The binder covers a patch of a DUF1993 domain-containing protein from Phenylobacterium sp., where helices bearing hydrophobic and polar side chains lie beside an acidic loop and a second, partly hydrophobic loop. The binder is a nanobody, numbered sequentially along its chain, as is the target. Nothing here has been made or assayed: all structures and binding effects are computed.

Target: MNPLSFQAMVVINFSKQWPARVAGLEVPESIDETLDLAGYKAEIAKAKDWLAGLTAEKLAGREDVPVTFNLGMMEPTLPGQTWLTGFSTTNVYFHLSIAYAILRARGVPLGKPDMFAGGL

Starting nanobody: QVQLAESGGGLVQPGGSLRLSCSASGGTSSLSSMGWYRQAPGKQRELVASIYLKGDGRTNYADSVKGRFTISRDNVEKRVYLEMNNLKPEDTAVYYCNAQSIYRPYWGQGTQVTVSS

The predicted pose of the binder on its target:
């Protein structure tokens, strides 16, 4: 199992980069997985600001635009909506859940309700 | 997680040759490609060559090095090589090994290549 720092890096990177790839925008640079806590908090704040600027019109018409990405074992071409809602969203929640599990194993009192802290 | 170690840089006269090597260790199963970038003083880092780690090993080269440089891989040892022939002063730079995963890129510390008479 990769450490908490890796889980946070993937959540932050994928949350920006996959919407950018699907929208045909310049893809934000990856963050390092070796930041301290203050570094991660700063990168989360920057990612939230970037996402606030991602308007519906930037994604309009992108649902079926093919995107090709090298996954290592394969390099599929899939519709933009499949990448974003299937691949990226699944990965974000997978790694976020691992981050929760690591924190719980260290005694932080987290539970399922905390997964909804961002709202419904 | 992934660590990259470069070797093979040095000083060489114009027209000479060098061979760079890069090994990857750590969590290498997620790596999709490896390659080399270079950065000369006062310039931006630029792609030199890349190779896919799966399939036939599709390669990509910068126009400035085509026909002179060759990238190759050793999948068993998780290693890539850059054969650099007919070197020119404009090839002088720090050469960085790069590895791409689906999550993020990884970089080596760099190895200096100097082409000077």
């Amino acid at each position: 199992m990769n450490p908490l720092s890796f889980q946070a890096m993937v959540v932050i990177n994928f949350s920006k980069q996959w919407p950018a790839r699907v929208a045909g925008l310049e893809v934000p640079e990856s963050i390092d997985e070796t930041l301290d806590l203050a570094g991660y908090k700063a990168e989360i704040a920057k990612a939230k600001d970037w996402l606030a600027g991602l308007t519906a019109e930037k994604l309009a018409g992108r649902e079926d635009v093919p995107v090709t990405f090298n996954l290592g074992m394969m390099e599929p071409t899939l519709p933009g909506q499949t990448w974003l809602t299937g691949f990226s969203t699944t990965n974000v929640y997978f790694h976020l859940s691992i981050a929760y599990a690591i924190l719980r194993a260290r005694g932080v009192p987290l539970g399922k309700p905390d997964m909804f802290a961002g709202g419904l | 997680q992934v660590q990259l170690a470069e070797s093979g840089g040095g000083l060489v006269q114009p027209g000479g040759s060098l061979r760079l090597s890069c090994s990857a260790s750590g969590g290498t199963s997620s790596l999709s490609s490896m390659g080399w970038y270079r950065q000369a003083p006062g310039k931006q880092r630029e792609l030199v060559a890349s190779i896919y780690l799966k399939g036939d090993g599709r390669t990509n080269y910068a126009d400035s090095v085509k026909g002179r440089f060759t990238i190759s891989r050793d999948n068993v040892e998780k290693r890539v090589y850059l054969e650099m022939n007919n070197l020119k002063p404009e090839d002088t730079a720090v050469y960085y090994c790069n590895a791409q995963s689906i999550y993020r890129p990884y970089w080596g510390q760099g190895t200096q290549v100097t082409v000077s008479s």

At the start, the binder's CDR3 reaches the target's helices around Phe14, its acidic loop at Asp32 and Glu33, and its second loop at Phe69 and Leu71. CDR2 meets target Gly72, Met73 and Glu75. Each mutant is built on and compared with the incumbent, the best design so far.

What do S32L, Q100E, R104S and P105V do to predicted affinity?

Result: They raise it, and this mutant becomes the incumbent. In CDR1, Leu32 packs against target Asn70, Leu71 and Gly72, which serine only grazed. In CDR3, Val105 pairs its backbone with target Ser30, plausibly helped by the amide hydrogen that proline lacks. Glu100 makes little contact, and Ser104 gives up arginine's salt bridges to target Asp32 and Glu33, so the gain need not reflect four good substitutions.

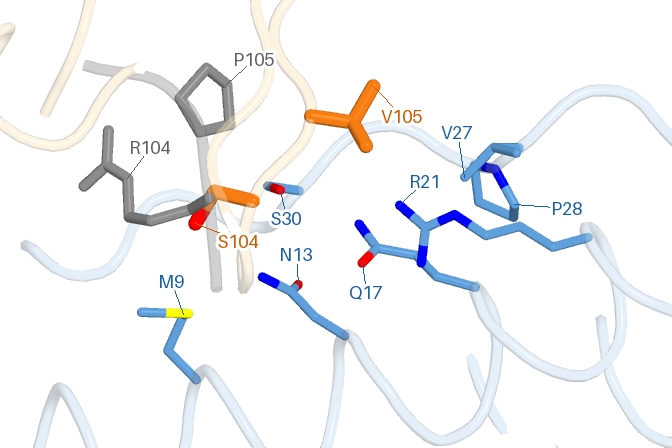
R104S and P105V near target Met9, Gln17 and Ser30, with old side chains gray, new ones orange and target residues blue. Only one of the repeated predictions is pictured each time, with dashes for its possible hydrogen bonds; only those that persist from model to model count as bonds in the text.

What verdict would you give L32F, I102F, S104A and V105I?

Result: Unfavourable; predicted binding falls sharply. The mutant cannot be placed reliably on the target. Phenylalanines may crowd target Leu71, which binder Leu32 and Ile102 both touched, but no single cause can be identified.

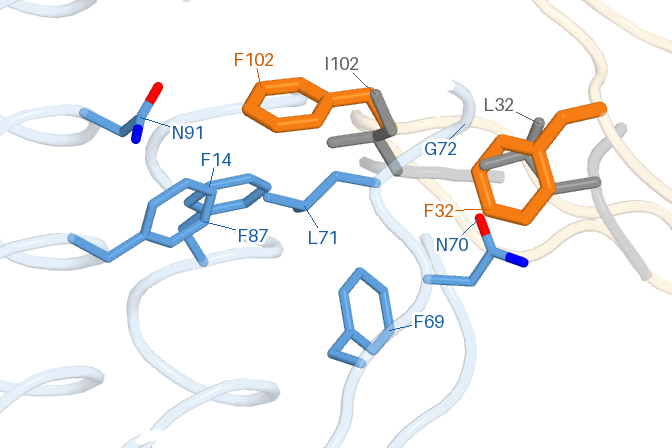
L32F and I102F beside target Phe69, Leu71 and Phe87.

Following S33T, Y52R and I102Y, how does the binder compare with the incumbent?

Result: It is predicted to bind better and takes over. Thr33 adds a hydrogen bond to target Asn70. In CDR2, Arg52 replaces tyrosine's packing and hydrogen bond with a salt bridge to target Glu75, while binder Arg58 loses its own. Tyr102 extends beyond target Leu71 to Phe14 and Phe87, a site that seems suited to a ring. The three share the credit.

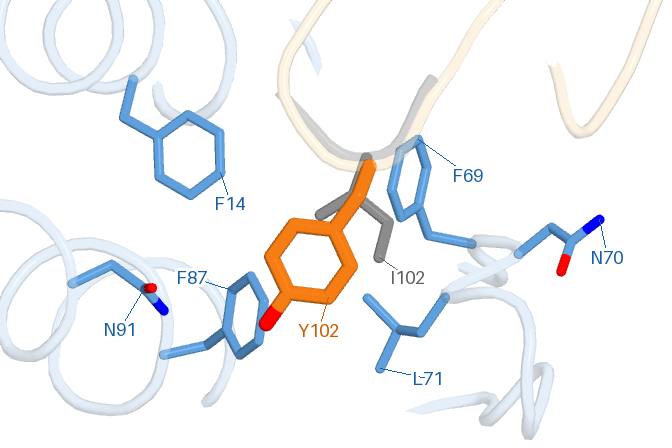
I102Y among target Phe14, Leu71 and Phe87.

With Y102F and V105L, would the binder hold the target more firmly?

Result: No, far less firmly in the model. Phe102 keeps tyrosine's packing partners. Leu105 retains the bonds to target Ser30 but loses valine's contact with Gln17, and binder Trp107 loses a hydrogen bond to target Val27. These modest shifts do not readily explain so large a drop.

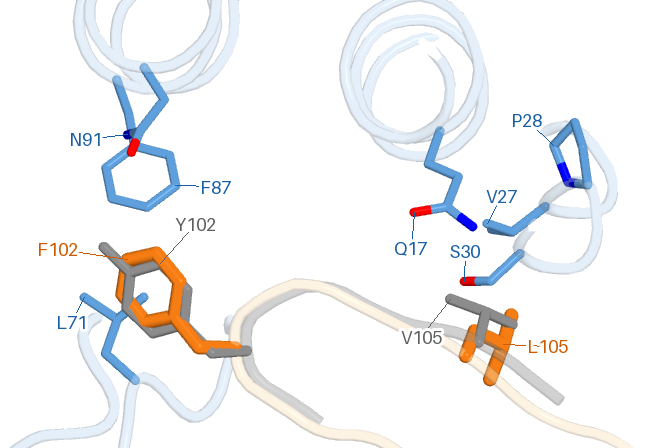
V105L and Y102F with target Gln17, Val27, Ser30 and Phe87.

What happens to predicted affinity with L32V, Y102T and S104G?

Result: It drops steeply, and no dependable complex emerges. Shortening binder Leu32 and Tyr102 probably removes packing around target Leu71, while glycine may loosen CDR3.

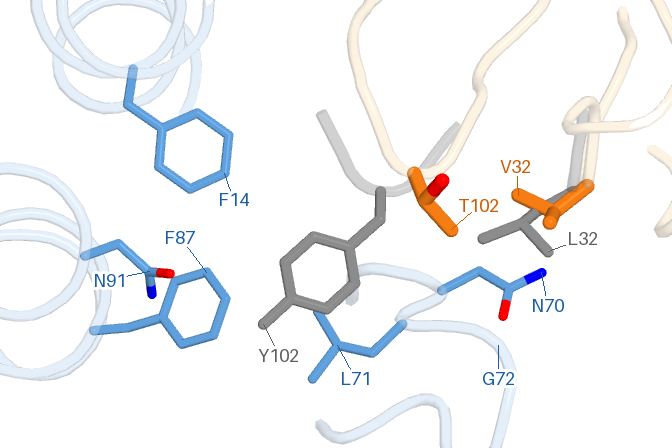
Y102T and L32V, overlaid on the incumbent's pose, near target Phe14, Leu71 and Phe87.

How would you judge L32I, S101D and Y103F?

Result: Strongly unfavourable for predicted binding, with the binder's placement uncertain. Isoleucine reshapes the side chain against the target's Asn70 loop, and aspartate puts charge where serine brushed target Phe69. Phenylalanine strips the hydroxyl from binder Tyr103, which lay against target Phe6, Val10, Phe14 and His95. Any of these could be responsible.

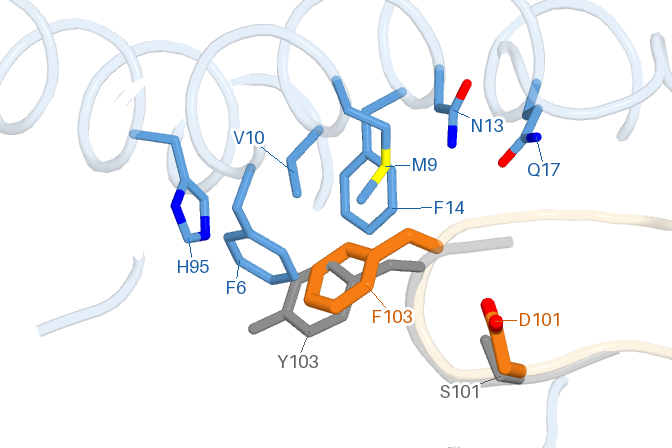
Y103F and S101D, overlaid on the incumbent's pose, near target Phe6, Phe14 and His95.

After L32F and Y103F, where does the binder stand against the incumbent?

Result: It is expected to bind much worse, again without a trustworthy pose. A ring may fit the target's Asn70 loop less well than leucine, or the hydroxyl of binder Tyr103 may matter. The pair cannot separate these possibilities.

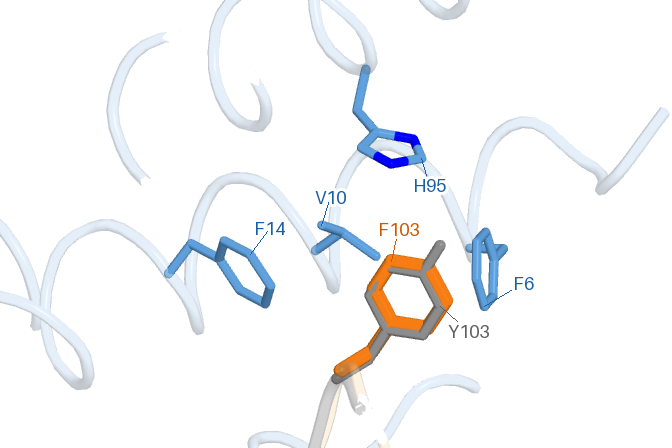
Y103F beside target Phe6, Val10, Phe14 and His95.

Would Y102F and V105E tighten the binder's grip?

Result: No, the predicted grip is far weaker and the pose unresolved. Binder Val105 rested on target Gln17 and Val27, and glutamate may be poorly accommodated along this acidic loop. The hydroxyl lost from binder Tyr102 could also contribute.

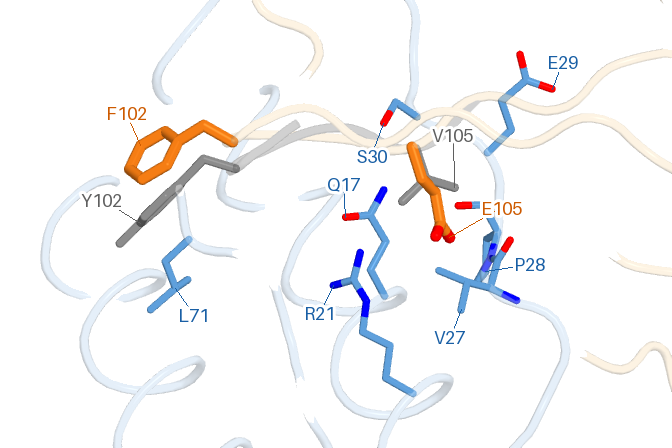
V105E and Y102F, overlaid on the incumbent's pose, with target Val27, Glu29, Ser30 and Leu71.

What do E100D and V105T do to the expected affinity?

Result: They raise it, giving a new incumbent. Asp100 packs on target Phe69 and drops the salt bridge that glutamate had come to form with target Arg21. Thr105 now hydrogen-bonds to that arginine while keeping the Val27 packing and Ser30 bonds. Threonine plausibly suits the site by adding a hydroxyl to valine's shape, though neither substitution is tried alone.

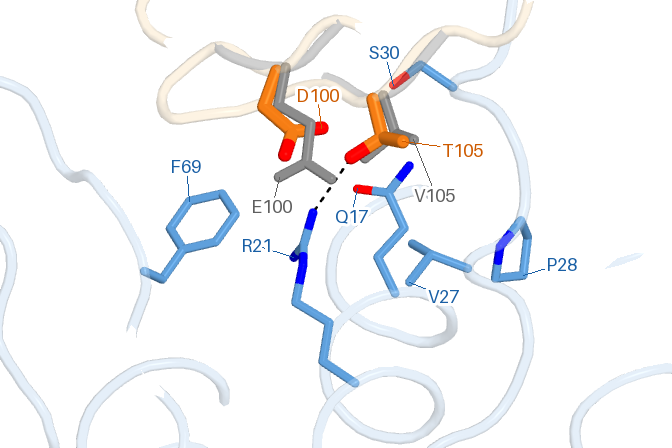
V105T and E100D with target Arg21, Val27, Ser30 and Phe69.

What is your verdict on R52I and S104W?

Result: Unfavourable; predicted binding goes down. Ile52 loses the salt bridge to target Glu75, although binder Arg58 picks it up. Trp104 packs on target Met9, Ser30 and Glu33, where serine made little contact, but binder Tyr103 loses its hydrogen bond to target Asn13 and Thr105 its packing on Val27. The bulky ring may be displacing its neighbours.

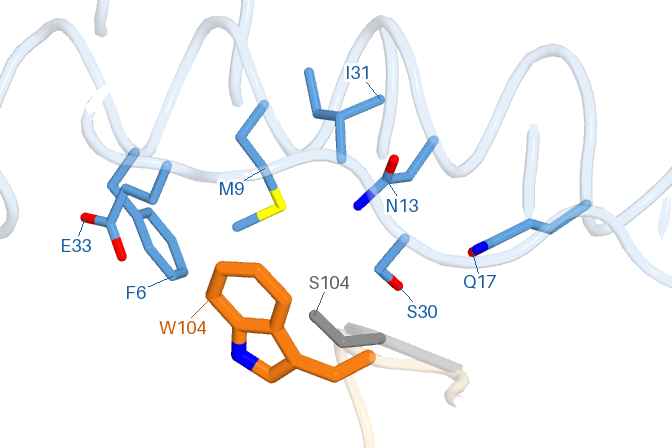
S104W beside target Met9, Ser30 and Glu33.

Following L32K, how does the binder measure up?

Result: Its modelled binding is much worse than the incumbent's. Lysine keeps the backbone hydrogen bond to target Asn70 and the contact with Gly72, but no longer packs on Asn70 or Leu71. As the only change, it suggests that leucine's hydrophobic fit matters here.

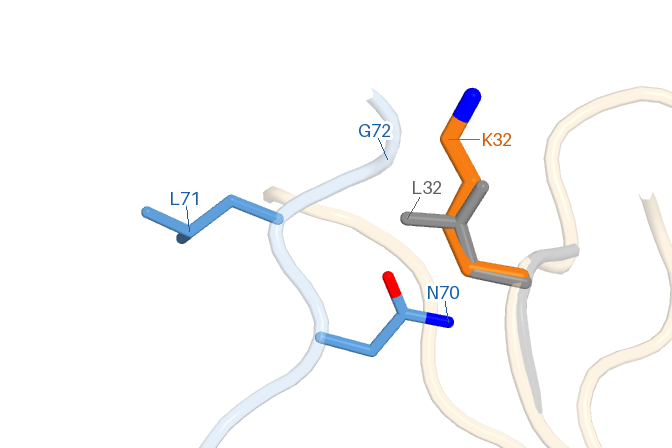
L32K against target Asn70, Leu71 and Gly72.

With Y102F, S104R and T105E, would the hold be firmer?

Result: No, it is predicted to be far looser. Arg104 gains a salt bridge to target Glu33, but Phe102 loses target Phe14, and Glu105 loses target Arg21, Val27 and the backbone-to-backbone pairing with Ser30. CDR1 also loses its hydrogen bonds to target Asn70, suggesting a disturbance across the interface.

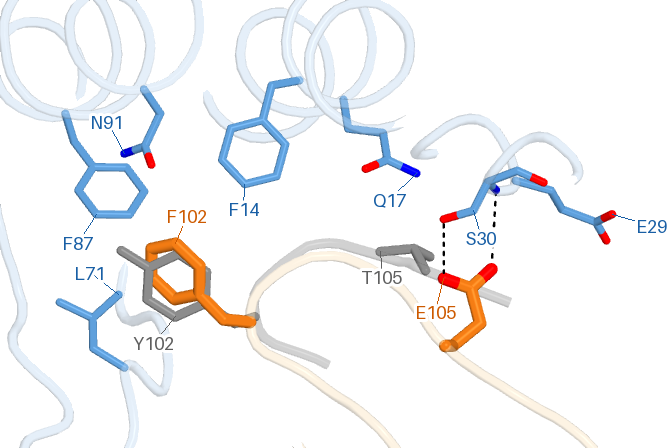
Y102F and T105E with target Phe14, Glu29, Ser30 and Phe87.

How do D100L, Y103F and S104M affect predicted affinity?

Result: They lower it greatly, leaving no credible pose. All three make CDR3 less polar, at positions facing target Phe69, Phe14 and Met9 respectively. Y103F again accompanies a large loss, though always alongside other substitutions.

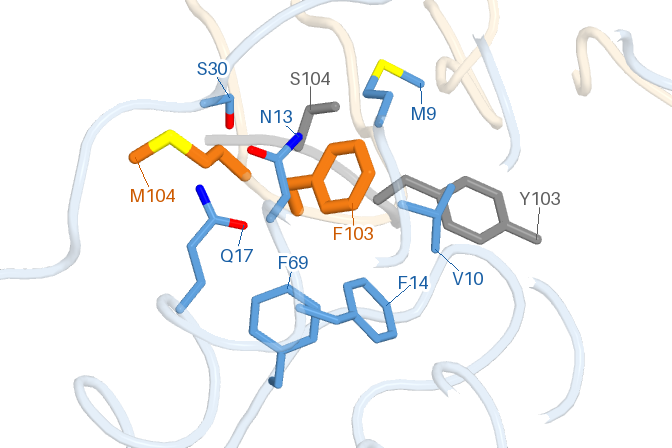
Y103F and S104M near target Met9, Phe14 and Ser30.

How would you rate Y103P?

Result: Very unfavourable; computed binding plunges. Proline retains only target Phe14, losing Phe6, Val10, His95 and the backbone hydrogen bond to Asn13. The binder shifts, and CDR1's bonds to target Asn70 break. Tyr103 appears to anchor the binder through both its ring and its backbone.

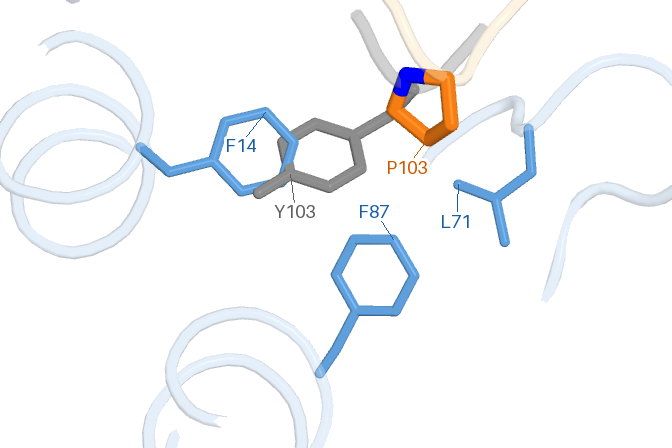
Y103P near target Phe14, Leu71 and Phe87, with the old binder overlaid on the new pose.

After S104R, how does the binder compare with the incumbent?

Result: It is predicted to bind better and replaces it. Where serine only skimmed the surface, arginine packs on target Phe6, Met9 and Ser30 and forms a salt bridge with Glu33. Its long chain and positive tip seem to match this hydrophobic and acidic spot. The starting residue thus returns, although it was removed in a mutant that improved and present in one that declined.

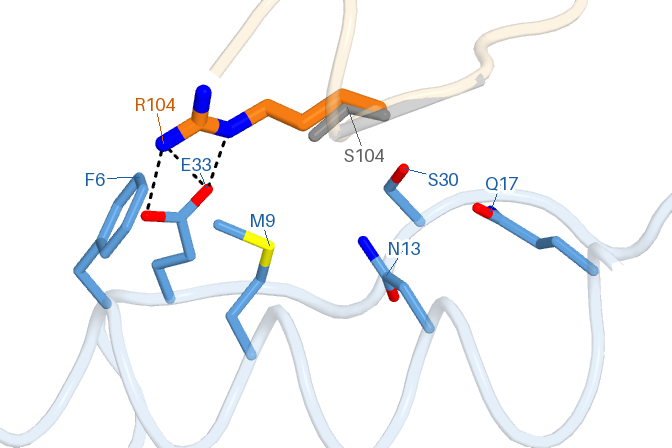
S104R with target Phe6, Met9, Ser30 and Glu33.

Would D100S, Y102L, Y103N and Y106L secure the binder more firmly?

Result: No, predicted binding is far weaker, with no reliable placement. The mutant removes both rings that packed around target Phe14, a likely cause, and also alters the side chains touching target Phe69 and Ser30.

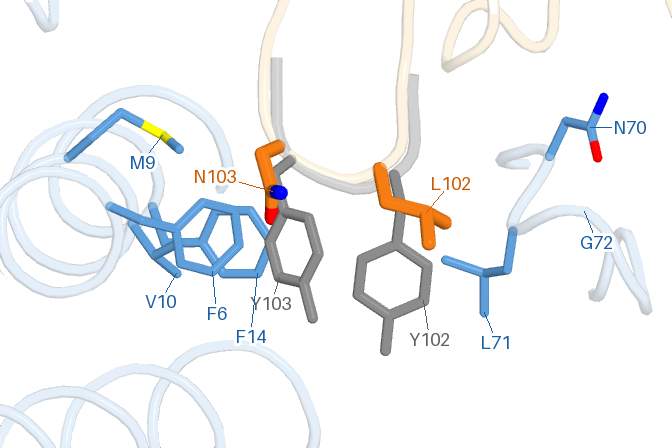
Y103N and Y102L, overlaid on the incumbent's pose, near target Phe6, Val10, Phe14 and Leu71.

The best design overall is the S104R mutant, which differs from the start by S32L, S33T, Y52R, Q100D, I102Y and P105T. It is predicted to bind far better than the start, with a confidently modelled interface.

Final nanobody: QVQLAESGGGLVQPGGSLRLSCSASGGTSSLLTMGWYRQAPGKQRELVASIRLKGDGRTNYADSVKGRFTISRDNVEKRVYLEMNNLKPEDTAVYYCNADSYYRTYWGQGTQVTVSS

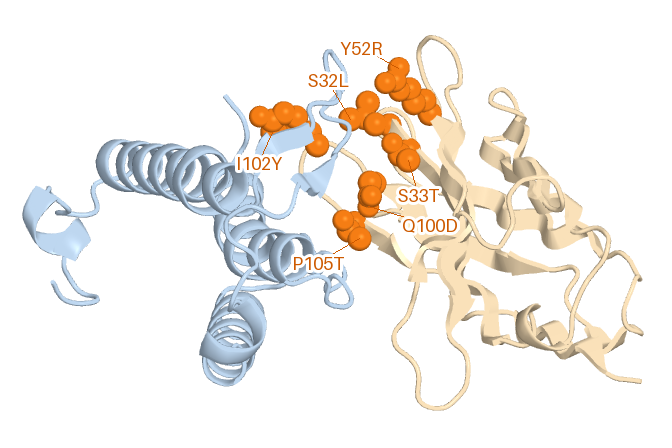
The whole final complex, with the target pale blue, the binder pale orange and side chains that differ from the start as orange spheres.

For this target, the predictions favor binder tyrosines at 102 and 103, covering target Phe6, Val10, Phe14, Leu71 and Phe87, and leucine at 32 against the Asn70 loop. Along the acidic loop, they favor arginine at binder 104 for target Glu33, and a small branched residue at 105, ideally threonine, pairing its backbone with Ser30. Binder Thr33, Arg52 and Asp100 meet target Asn70, Glu75 and Phe69 respectively, though their individual worth is not isolated.

The clearest things to avoid are lysine at binder 32 and proline at 103. Phenylalanine in place of either tyrosine, other replacements for Leu32, and glutamate or larger hydrophobic residues at 105 also accompany large predicted losses, but only in combination with other changes.